# Pairing with an exposed strand: minibinder variants against a DUF5615 protein

How do you grip a surface where greasy side chains lie among charged ones? That is the problem at this site on a bacterial DUF5615 domain-containing protein. A strand offers backbone hydrogen bonds and carries histidine, arginines and hydrophobic residues, while the helical stretch beside it presents acidic groups. A binder has to compensate for the water it displaces from both.

The target sequence: MKFLFDANLSPRIAVRLAEVGYDASHVVDHGLLAASDEKIAAFSVNGGYVIVSADTDFTTMLALSGHTAPSLVLMRSIDKQTPADQAALLIANLPTVVDELQAGAVVTFARGHLRVRRLPLRPKH

The starting minibinder, 72 residues long: SPVHRFVLKVEGLTAEQIALVLRQIRELLRGEGPYEIELLLGEEADEEPDTEEDRRRARIIRRVLRRLRRQN

Computed backbone of the complex, before any changes:
Amino acid sequence: MKFLFDANLSPRIAVRLAEVGYDASHVVDHGLLAASDEKIAAFSVNGGYVIVSADTDFTTMLALSGHTAPSLVLMRSIDKQTPADQAALLIANLPTVVDELQAGAVVTFARGHLRVRRLPLRPKH
Amino acid sequence: SPVHRFVLKVEGLTAEQIALVLRQIRELLRGEGPYEIELLLGEEADEEPDTEEDRRRARIIRRVLRRLRRQN
């Protein structure tokens, strides 16, 4: 399972995850820093990446499209956390949700709770 | 098609135990429409699902949660 960190998160988080054995990189490592969300999502599907982001833009895209990929980890309420704190939170909690992310999900880490939404976020009619 | 929504208390469970619960929910909802699971990590009140079928599923899930807590 590969993780791709969006521009709104520090590359240091990806480095810390890599140090403990995750396959993790940042959009800067792939020349995607200025890329559209649509291009990042397509890259992620083609490369088998789970996107990690701090804002809801990818969630909106997944909801409107009805797609079953890419899976997304959404980190909320992190403004006062350092990149090291954010990495520690992921390292402690990603094992809980690996199977769901593999199957296609949006996983949100928020204060006091964890949300798992299986993709697609809403059925198409 | 309504979204199947479950709100569950998981305080005191290990990451492995929570992953097992998520797997059980996935099996219970095999072939169903979209679902959302909110896992409460602290002291908060549970919510009951909207449909009788999902309330039955929640009873099964809560029984599993109680068994796992006894193992800790």
């Amino acid at each position: 399972m590969k993780f791709l960190f969006d521009a709104n998160l520090s590359p240091r988080i990806a480095v810390r995850l890599a140090e403990v054995g995750y396959d993790a990189s940042h959009v800067v490592d792939h020349g995607l820093l200025a890329a559209s969300d649509e291009k990042i999502a397509a890259f992620s599907v083609n490369g088998g990446y789970v996107i990690v982001s701090a804002d809801t833009d990818f969630t909106t895209m997944l909801a409107l499209s009805g797609h079953t990929a890419p899976s997304l980890v959404l980190m909320r309420s992190i403004d006062k956390q350092t990149p090291a704190d954010q990495a520690a939170l992921l390292i402690a909690n990603l094992p809980t949700v690996v199977d769901e992310l593999q199957a296609g999900a949006v996983v949100t880490f928020a204060r006091g709770h964890l949300r798992v939404r299986r993709l697609p976020l809403r059925p198409k009619h | 098609s309504p979204v199947h929504r479950f709100v569950l208390k998981v305080e005191g469970l290990t990451a492995e135990q929570i992953a097992l619960v998520l797997r059980q929910i996935r099996e219970l909802l095999r072939g169903e429409g979209p679902y959302e699971i909110e896992l409460l990590l602290g002291e908060e009140a549970d919510e009951e699902p909207d449909t009788e079928e999902d309330r039955r599923r929640a009873r099964i899930i809560r029984r599993v949660l109680r068994r796992l807590r006894r193992q800790n």

All structures and binding effects described here are computed, and none is measured.

At the start, the binder's second strand and the following loop pair with the target's backbone from Gly112 to Arg118. Its first helix lies against the target's Thr96, Asp99 and Glu100. Each round mutates the parent sequence, meaning the best design so far, and is judged against it.

## Round 1: L22S

The binder's Leu22, on the first helix, rests against the target's Thr96, Glu100 and Val116. The L22S change seems to hurt predicted binding badly, and the parent sequence stays. No reliable bound arrangement emerges. Serine is probably too small and polar to fill the space leucine leaves.

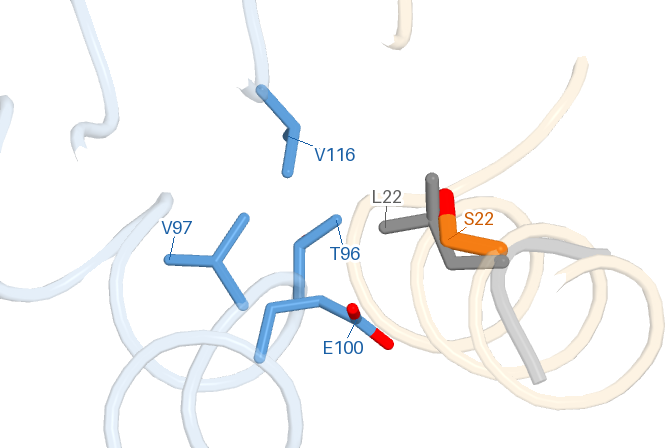
L22S overlaid on the parent's pose, with the old side chain gray, the new one orange, and target residues Thr96, Val97, Glu100 and Val116 blue. Only one of the repeated predictions is pictured each time, with dashes for its possible hydrogen bonds; the discussion ignores those that don't recur across predictions.

## Round 2: E38M

On the binder's pairing strand, Glu38 touches and hydrogen-bonds to the target's His113. Introduced into the binder, E38M improves predicted affinity and joins the parent sequence. Methionine gives up the hydrogen bond but lies against both His113 and Arg115, so broader packing may outweigh the loss.

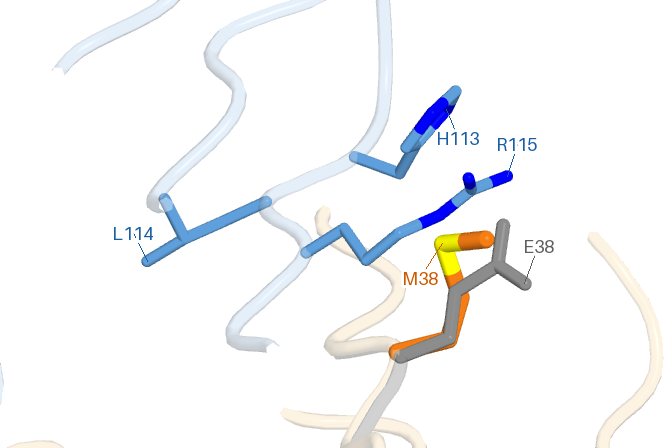
E38M beside target residues His113, Leu114 and Arg115.

## Round 3: A15P and M38E

The binder's Ala15, on the first helix, grazes the target's Ala92 and Thr96, while Met38 covers His113 and Arg115. Basically, A15P with M38E pushes predicted binding downward, and neither is kept. Pro15 remains peripheral, and Glu38 returns to contacting only His113. Undoing the previous gain could explain the drop, though proline's share is unknown.

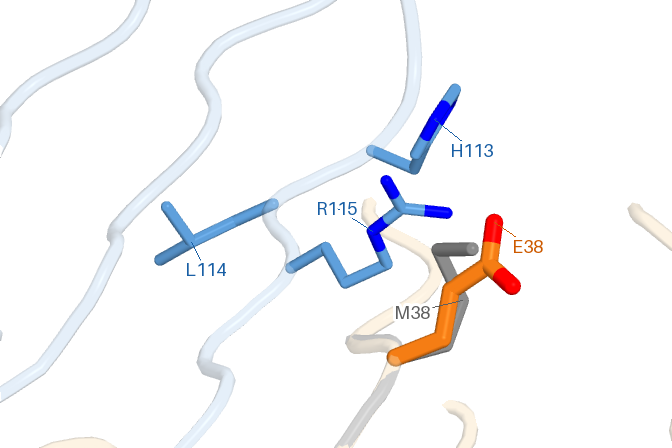
M38E beside target residues His113, Leu114 and Arg115.

## Round 4: L39I

The binder's Leu39 meets the target's Leu114 through both backbone hydrogen bonding and packing. The prediction marks L39I as affinity-reducing, so leucine stays. Isoleucine keeps both interactions, but binder Leu22 loses target Val116, and binder Arg26 loses its salt bridge to Asp99. Branching nearer the backbone may shift how the helix sits.

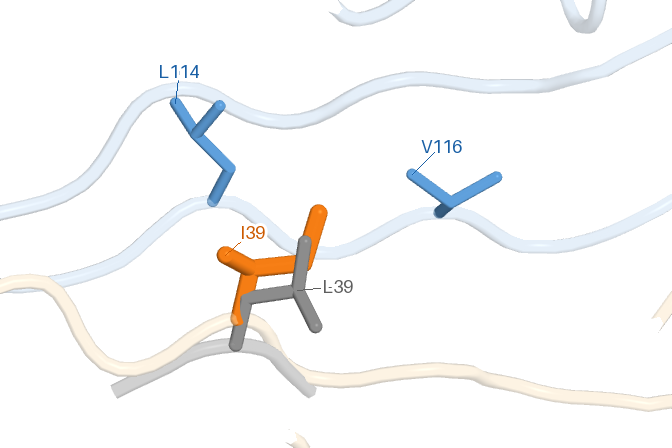
L39I with target residues Leu114 and Val116.

## Round 5: A15T and R26D

Ala15 lies at the fringe of the interface, while Arg26, farther along the same binder helix, forms salt bridges with the target's Asp99 and Glu100. Together, A15T and R26D seem to do little to predicted binding, and the parent sequence is unchanged.

Thr15 now settles against the target's Pro95 and Thr96, and Asp26 finds an opposite charge in Arg118. These contacts may offset the lost bridges.

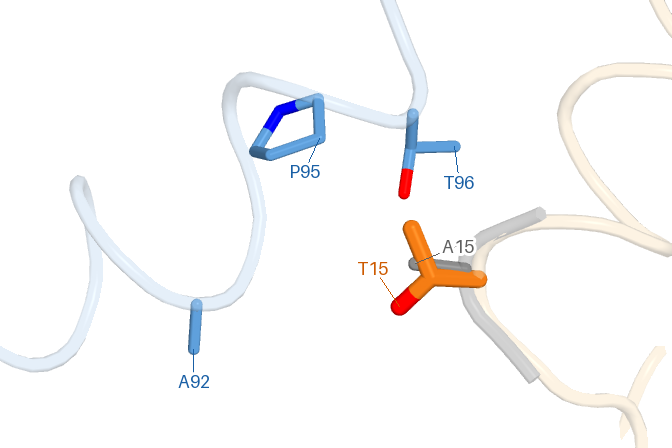
A15T near target residues Ala92, Pro95 and Thr96.

## Round 6: L40E

Leu40, at the end of the binder's pairing strand, only brushes the target's Gly112 and His113. With L40E introduced, computed affinity is compromised, and the mutation is dropped. Glutamate makes equally faint contact, while binder Arg26 loses its bridge to Asp99. The local contacts do not explain the decline.

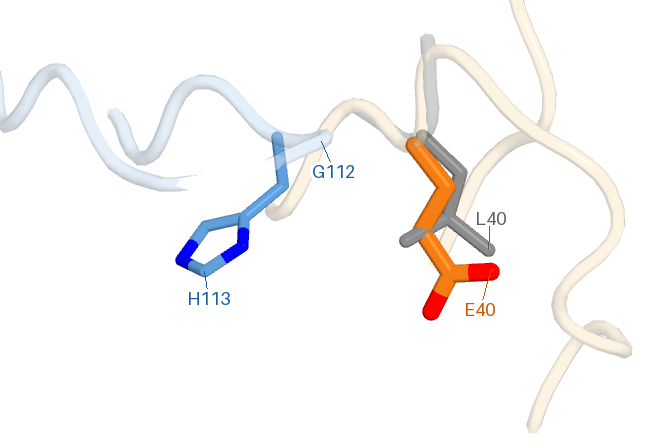
L40E near target residues Gly112 and His113.

## Round 7: R26M and E36L

The binder's Arg26 pairs with the target's Asp99 and Glu100. Its Glu36 lies along the target's Arg115 and Arg117. R26M with E36L pushes predicted binding sharply downward, and both are discarded. The variant cannot be placed on the target with confidence. Removing complementary charges from helix and strand at once is a plausible cause, but their effects cannot be separated.

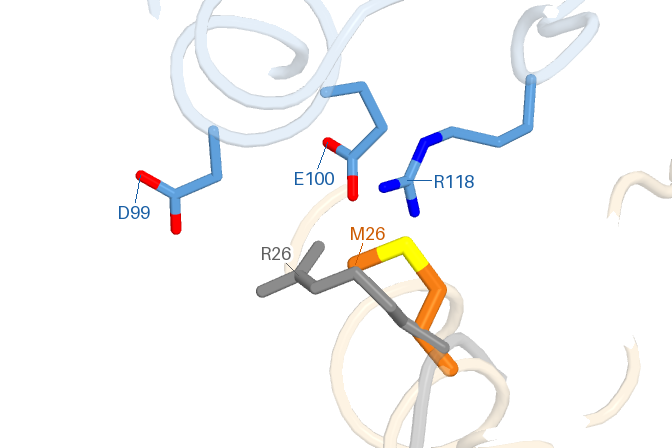
R26M overlaid on the parent's pose, with target residues Asp99, Glu100 and Arg118.

## Round 8: I18R and M38T

The binder's Ile18 leans from the first helix onto the target's Thr96, and Met38 contacts His113 and Arg115. I18R with M38T is predicted to be affinity-enhancing, and both enter the parent sequence.

Arg18 still touches Thr96, while Thr38 keeps the His113 contact and hydrogen-bonds to Arg115. Binder Leu22 also trades target Val116 for Thr96. The new hydrogen bond is an appealing explanation, although either mutation could be responsible.

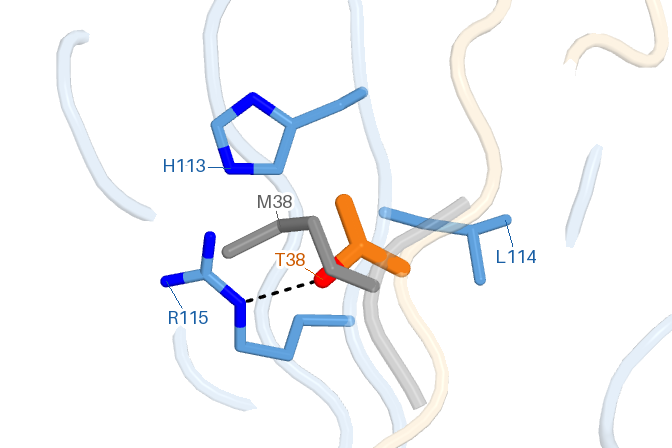
M38T beside target residues His113, Leu114 and Arg115.

## Round 9: L22I

The binder's Leu22 now rests on the target's Thr96. The L22I change seems to leave modelled binding about where it was, so leucine remains. Isoleucine contacts Glu100 instead, and binder Arg26 stops packing there. Set beside serine's result, this suggests that hydrophobic bulk matters more here than exact shape.

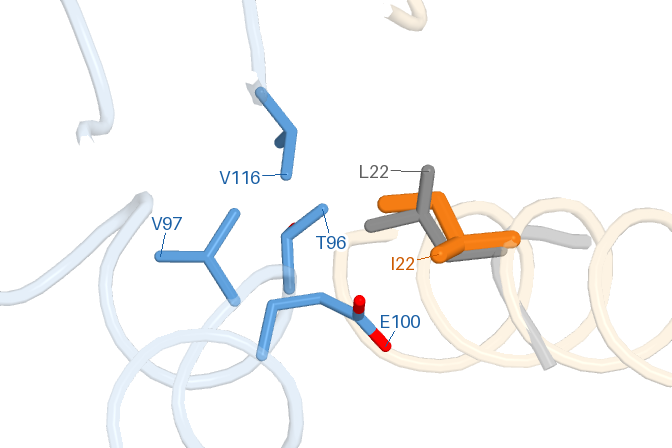
L22I among target residues Thr96, Val97, Glu100 and Val116.

## Round 10: A19T and R26D

On the binder's helix, Ala19 touches the target's Thr96, and Arg26 bridges to Glu100 while sitting near the like-charged Arg118. Introduced together, A19T and R26D lower predicted affinity and are not retained.

Thr19 hydrogen-bonds to the Thr96 backbone and Asp26 pairs with Arg118. However, binder Ala15 loses its hydrogen bond to Thr96, and binder Tyr35 loses those to Glu100 and the Arg118 backbone. The new polar contacts apparently fail to repay that disruption.

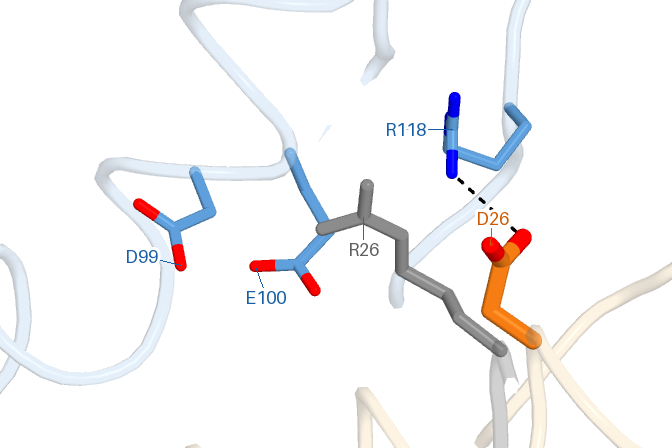
R26D with target residues Asp99, Glu100 and Arg118.

## Round 11: I37V

The binder's Ile37 pairs backbone to backbone with the target's Val116. Basically, I37V moves predicted binding nowhere, and the parent sequence stands. Valine preserves the pairing, probably because it also suits a strand and the bond does not involve the side chain.

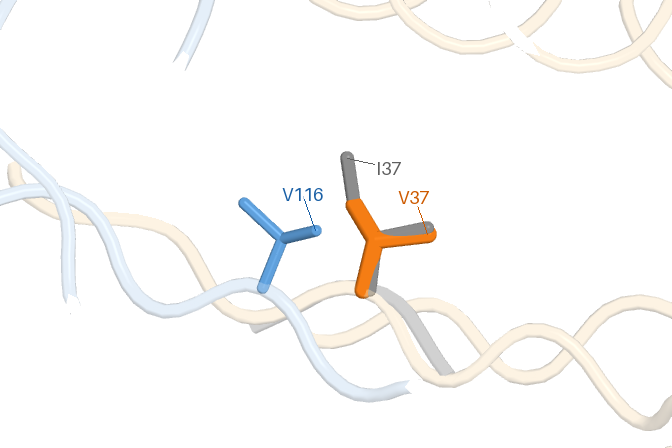
I37V opposite target residue Val116.

## Round 12: E36L and L39R

Along the binder's strand, Glu36 contacts the target's Arg115 and Arg117, and Leu39 sits against Leu114. The computed verdict on E36L with L39R is a large loss of affinity, so neither carries forward. There is no dependable model of the complex. Forcing a charge against Leu114 is probably costly, though E36L also appears in round 7's steep decline and may contribute.

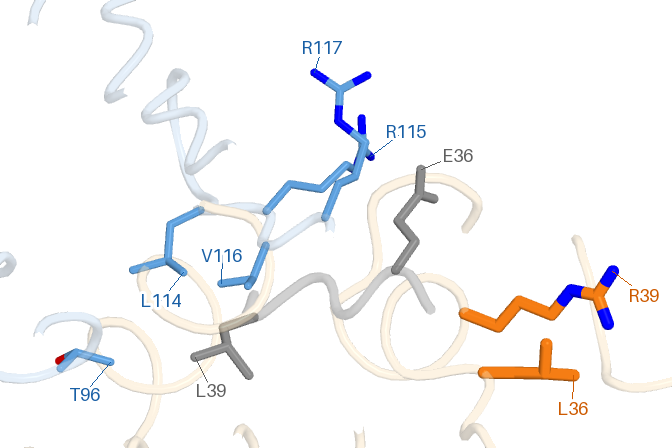
L39R and E36L overlaid on the parent's pose, with target residues Thr96, Leu114, Arg115, Val116 and Arg117.

## Round 13: R26P and L39V

The binder's Arg26 bridges to the target's Glu100, and Leu39 contacts Leu114. The R26P and L39V changes seem to hurt predicted binding severely, and both are set aside.

Val39 keeps the Leu114 interactions, but Pro26 has no lasting target contact. Binder Ala15 and Leu22 lose their hold on Thr96, and Tyr35 its bond to Glu100, although binder Arg23 and Leu41 gain packing on Asp99 and Asn93, respectively. Proline lacks the amide hydrogen a helix needs and may distort it, while valine may share isoleucine's drawback at position 39.

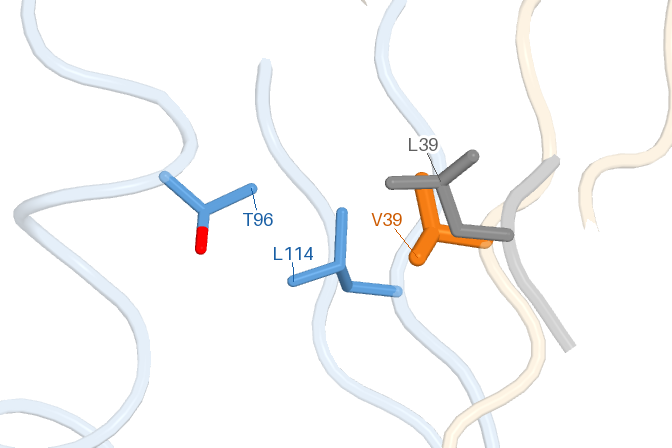
L39V with target residues Thr96 and Leu114.

## Round 14: Y35E and G42Q

The binder's Tyr35 hydrogen-bonds to the target's Glu100 and Arg118, and also packs against Arg118 and pairs with its backbone. Gly42, in a binder loop, skims Gly112. Introducing Y35E and G42Q gives a much weaker predicted affinity, and the parent sequence stays.

Glu35 exchanges tyrosine's network for a salt bridge to target Arg122, and Gln42 rests on Gly112. Binder Arg26 shifts its packing from Glu100 to Arg118. Losing tyrosine looks the likelier cause, though it is not tested alone.

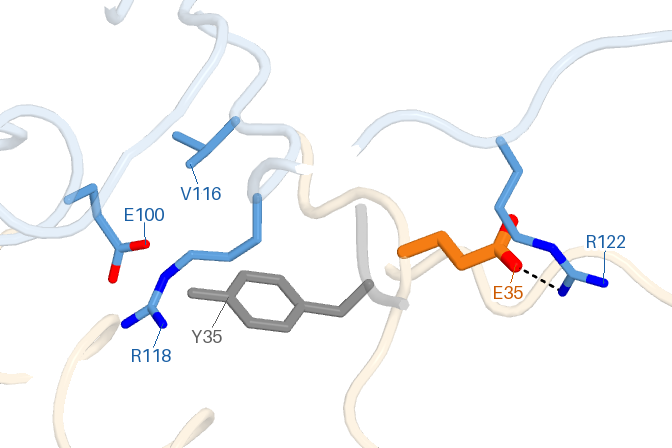
Y35E with target residues Glu100, Val116, Arg118 and Arg122.

## Round 15: S1F and L39W

The binder's terminal Ser1 hardly reaches the target's Pro123, whereas Leu39 fits against Leu114. S1F with L39W drives predicted binding far downward, and neither is kept. The modelling yields no trustworthy placement. Tryptophan may be too bulky for the paired strands, although an effect of Phe1 cannot be excluded.

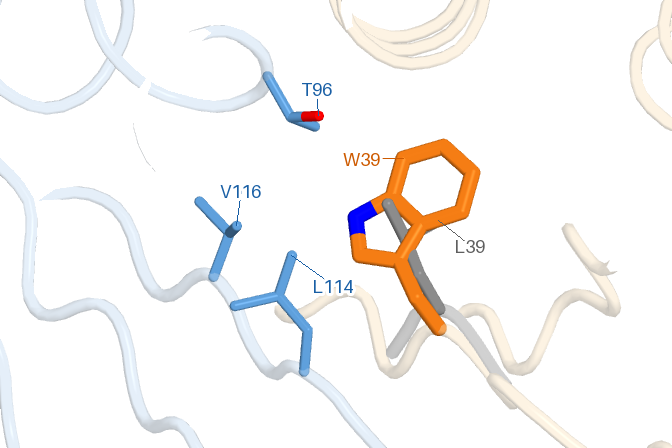
L39W overlaid on the parent's pose, with target residues Thr96, Leu114 and Val116.

## Round 16: R56E

Arg56, on the binder's second helix, has no consistent contact with the target. R56E is predicted to be roughly affinity-neutral and is not adopted. Glutamate finds no partner either, so the charge reversal is presumably too remote to matter.

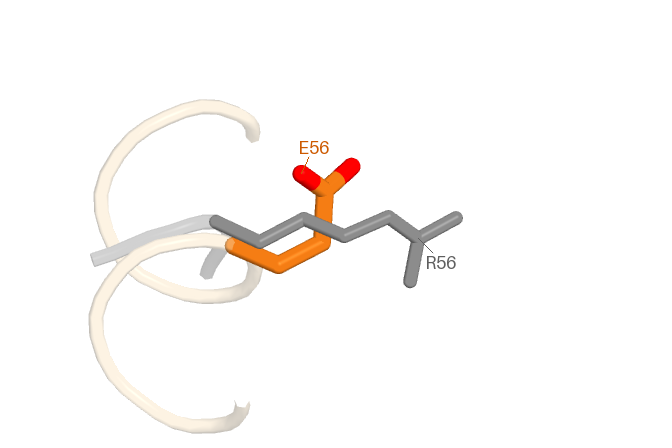
R56E, with no target residue near enough to draw.

## Round 17: L20E and I37V

Leu20, on the binder's first helix, does not steadily engage the target, and Ile37 pairs with the target's Val116. Combined, L20E and I37V seem to help predicted binding, and both join the parent sequence.

Glu20 stays out of the interface, Val37 retains the backbone bond, and binder Leu22 regains Val116. Since I37V alone is neutral in the same parent sequence, the gain probably involves L20E, by itself or with valine. No direct contact from Glu20 explains it.

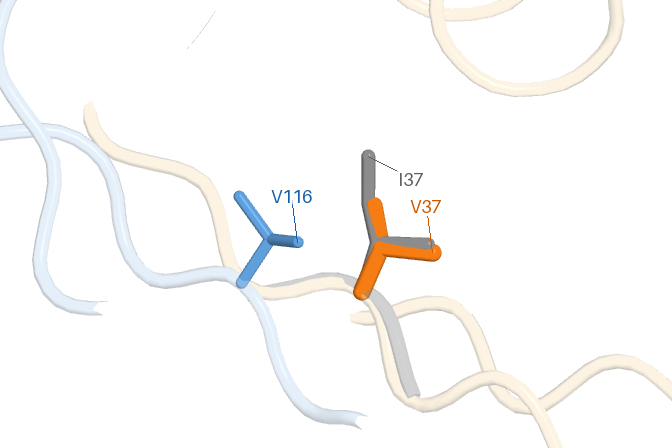
I37V next to target residue Val116.

## Round 18: K9N

Lys9, on the binder's first strand, has no regular partner on the target. Introduced into the binder, K9N improves computed affinity and is carried forward. Asn9 likewise stays clear of the target, and binder Leu22 loses its Val116 contact again. The contacts leave this gain unexplained.

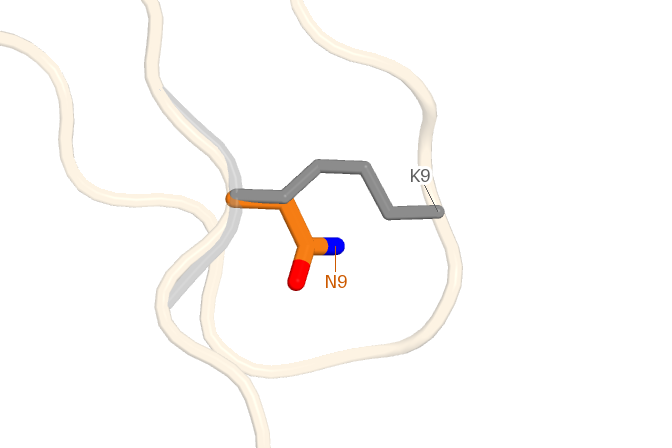
K9N, with no target residue close enough to show.

## Round 19: E36Q and L39D

The binder's Glu36 still lies along the target's Arg115 and Arg117, and Leu39 against Leu114. Basically, E36Q with L39D sends predicted binding steeply downward, and the parent sequence holds. No convincing bound structure results. Aspartate favors strands poorly and puts a charge beside a hydrophobic partner, which may be the main cost, though neutralizing Glu36 could add to it.

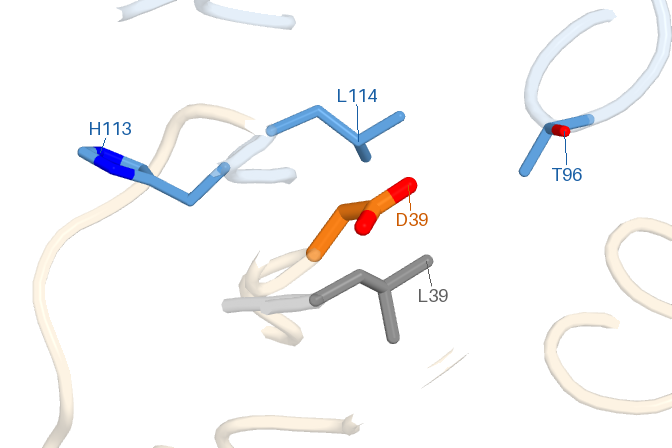
L39D overlaid on the parent's pose, with target residues Thr96, His113 and Leu114.

## The resulting design

The best of the series is the round 18 design, which differs from the start by K9N, I18R, L20E, I37V and E38T. Its predicted binding is far better than the start's, and its interface is modelled with confidence.

Its sequence: SPVHRFVLNVEGLTAEQRAEVLRQIRELLRGEGPYEVTLLLGEEADEEPDTEEDRRRARIIRRVLRRLRRQN

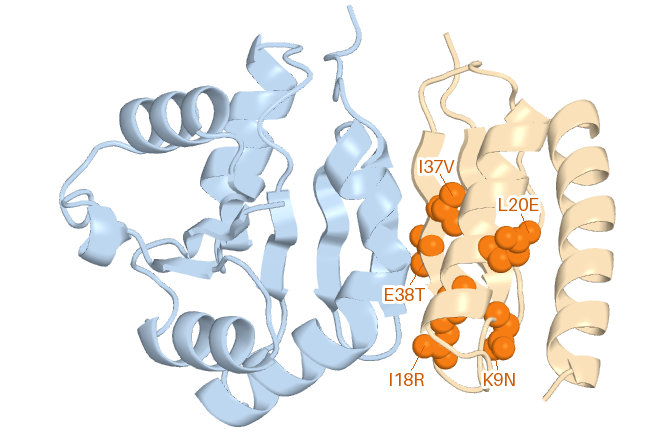
The whole final complex, with the target pale blue, the binder pale orange, and side chains that differ from the start as orange spheres.

## What this target wants from a binder

The predictions favor backbone pairing from binder positions 35, 37, 39 and 41 to the target's Arg118, Val116, Leu114 and Gly112. Leucine is preferred at 39, where even isoleucine falls short, while 37 accepts isoleucine or valine. Tyrosine at 35 links the target's strand to Glu100 on its helix. At 38, the favored designs carry an uncharged residue that reaches both His113 and Arg115.

On the binder's helix, they favor a sizeable hydrophobic residue at 22, with positions 18 and 19 resting on the target's Thr96. Binder Arg23 and Arg26 complement Asp99 and Glu100, although aspartate at 26 is tolerated alongside A15T. Positions outside the interface, such as 9 and 20, can matter too.

The predictions argue against a small polar residue at 22 and glutamate at 40. On the less certain evidence of paired mutations, they also disfavor charge or great bulk at 39, proline at 26, and replacing Tyr35 or Glu36.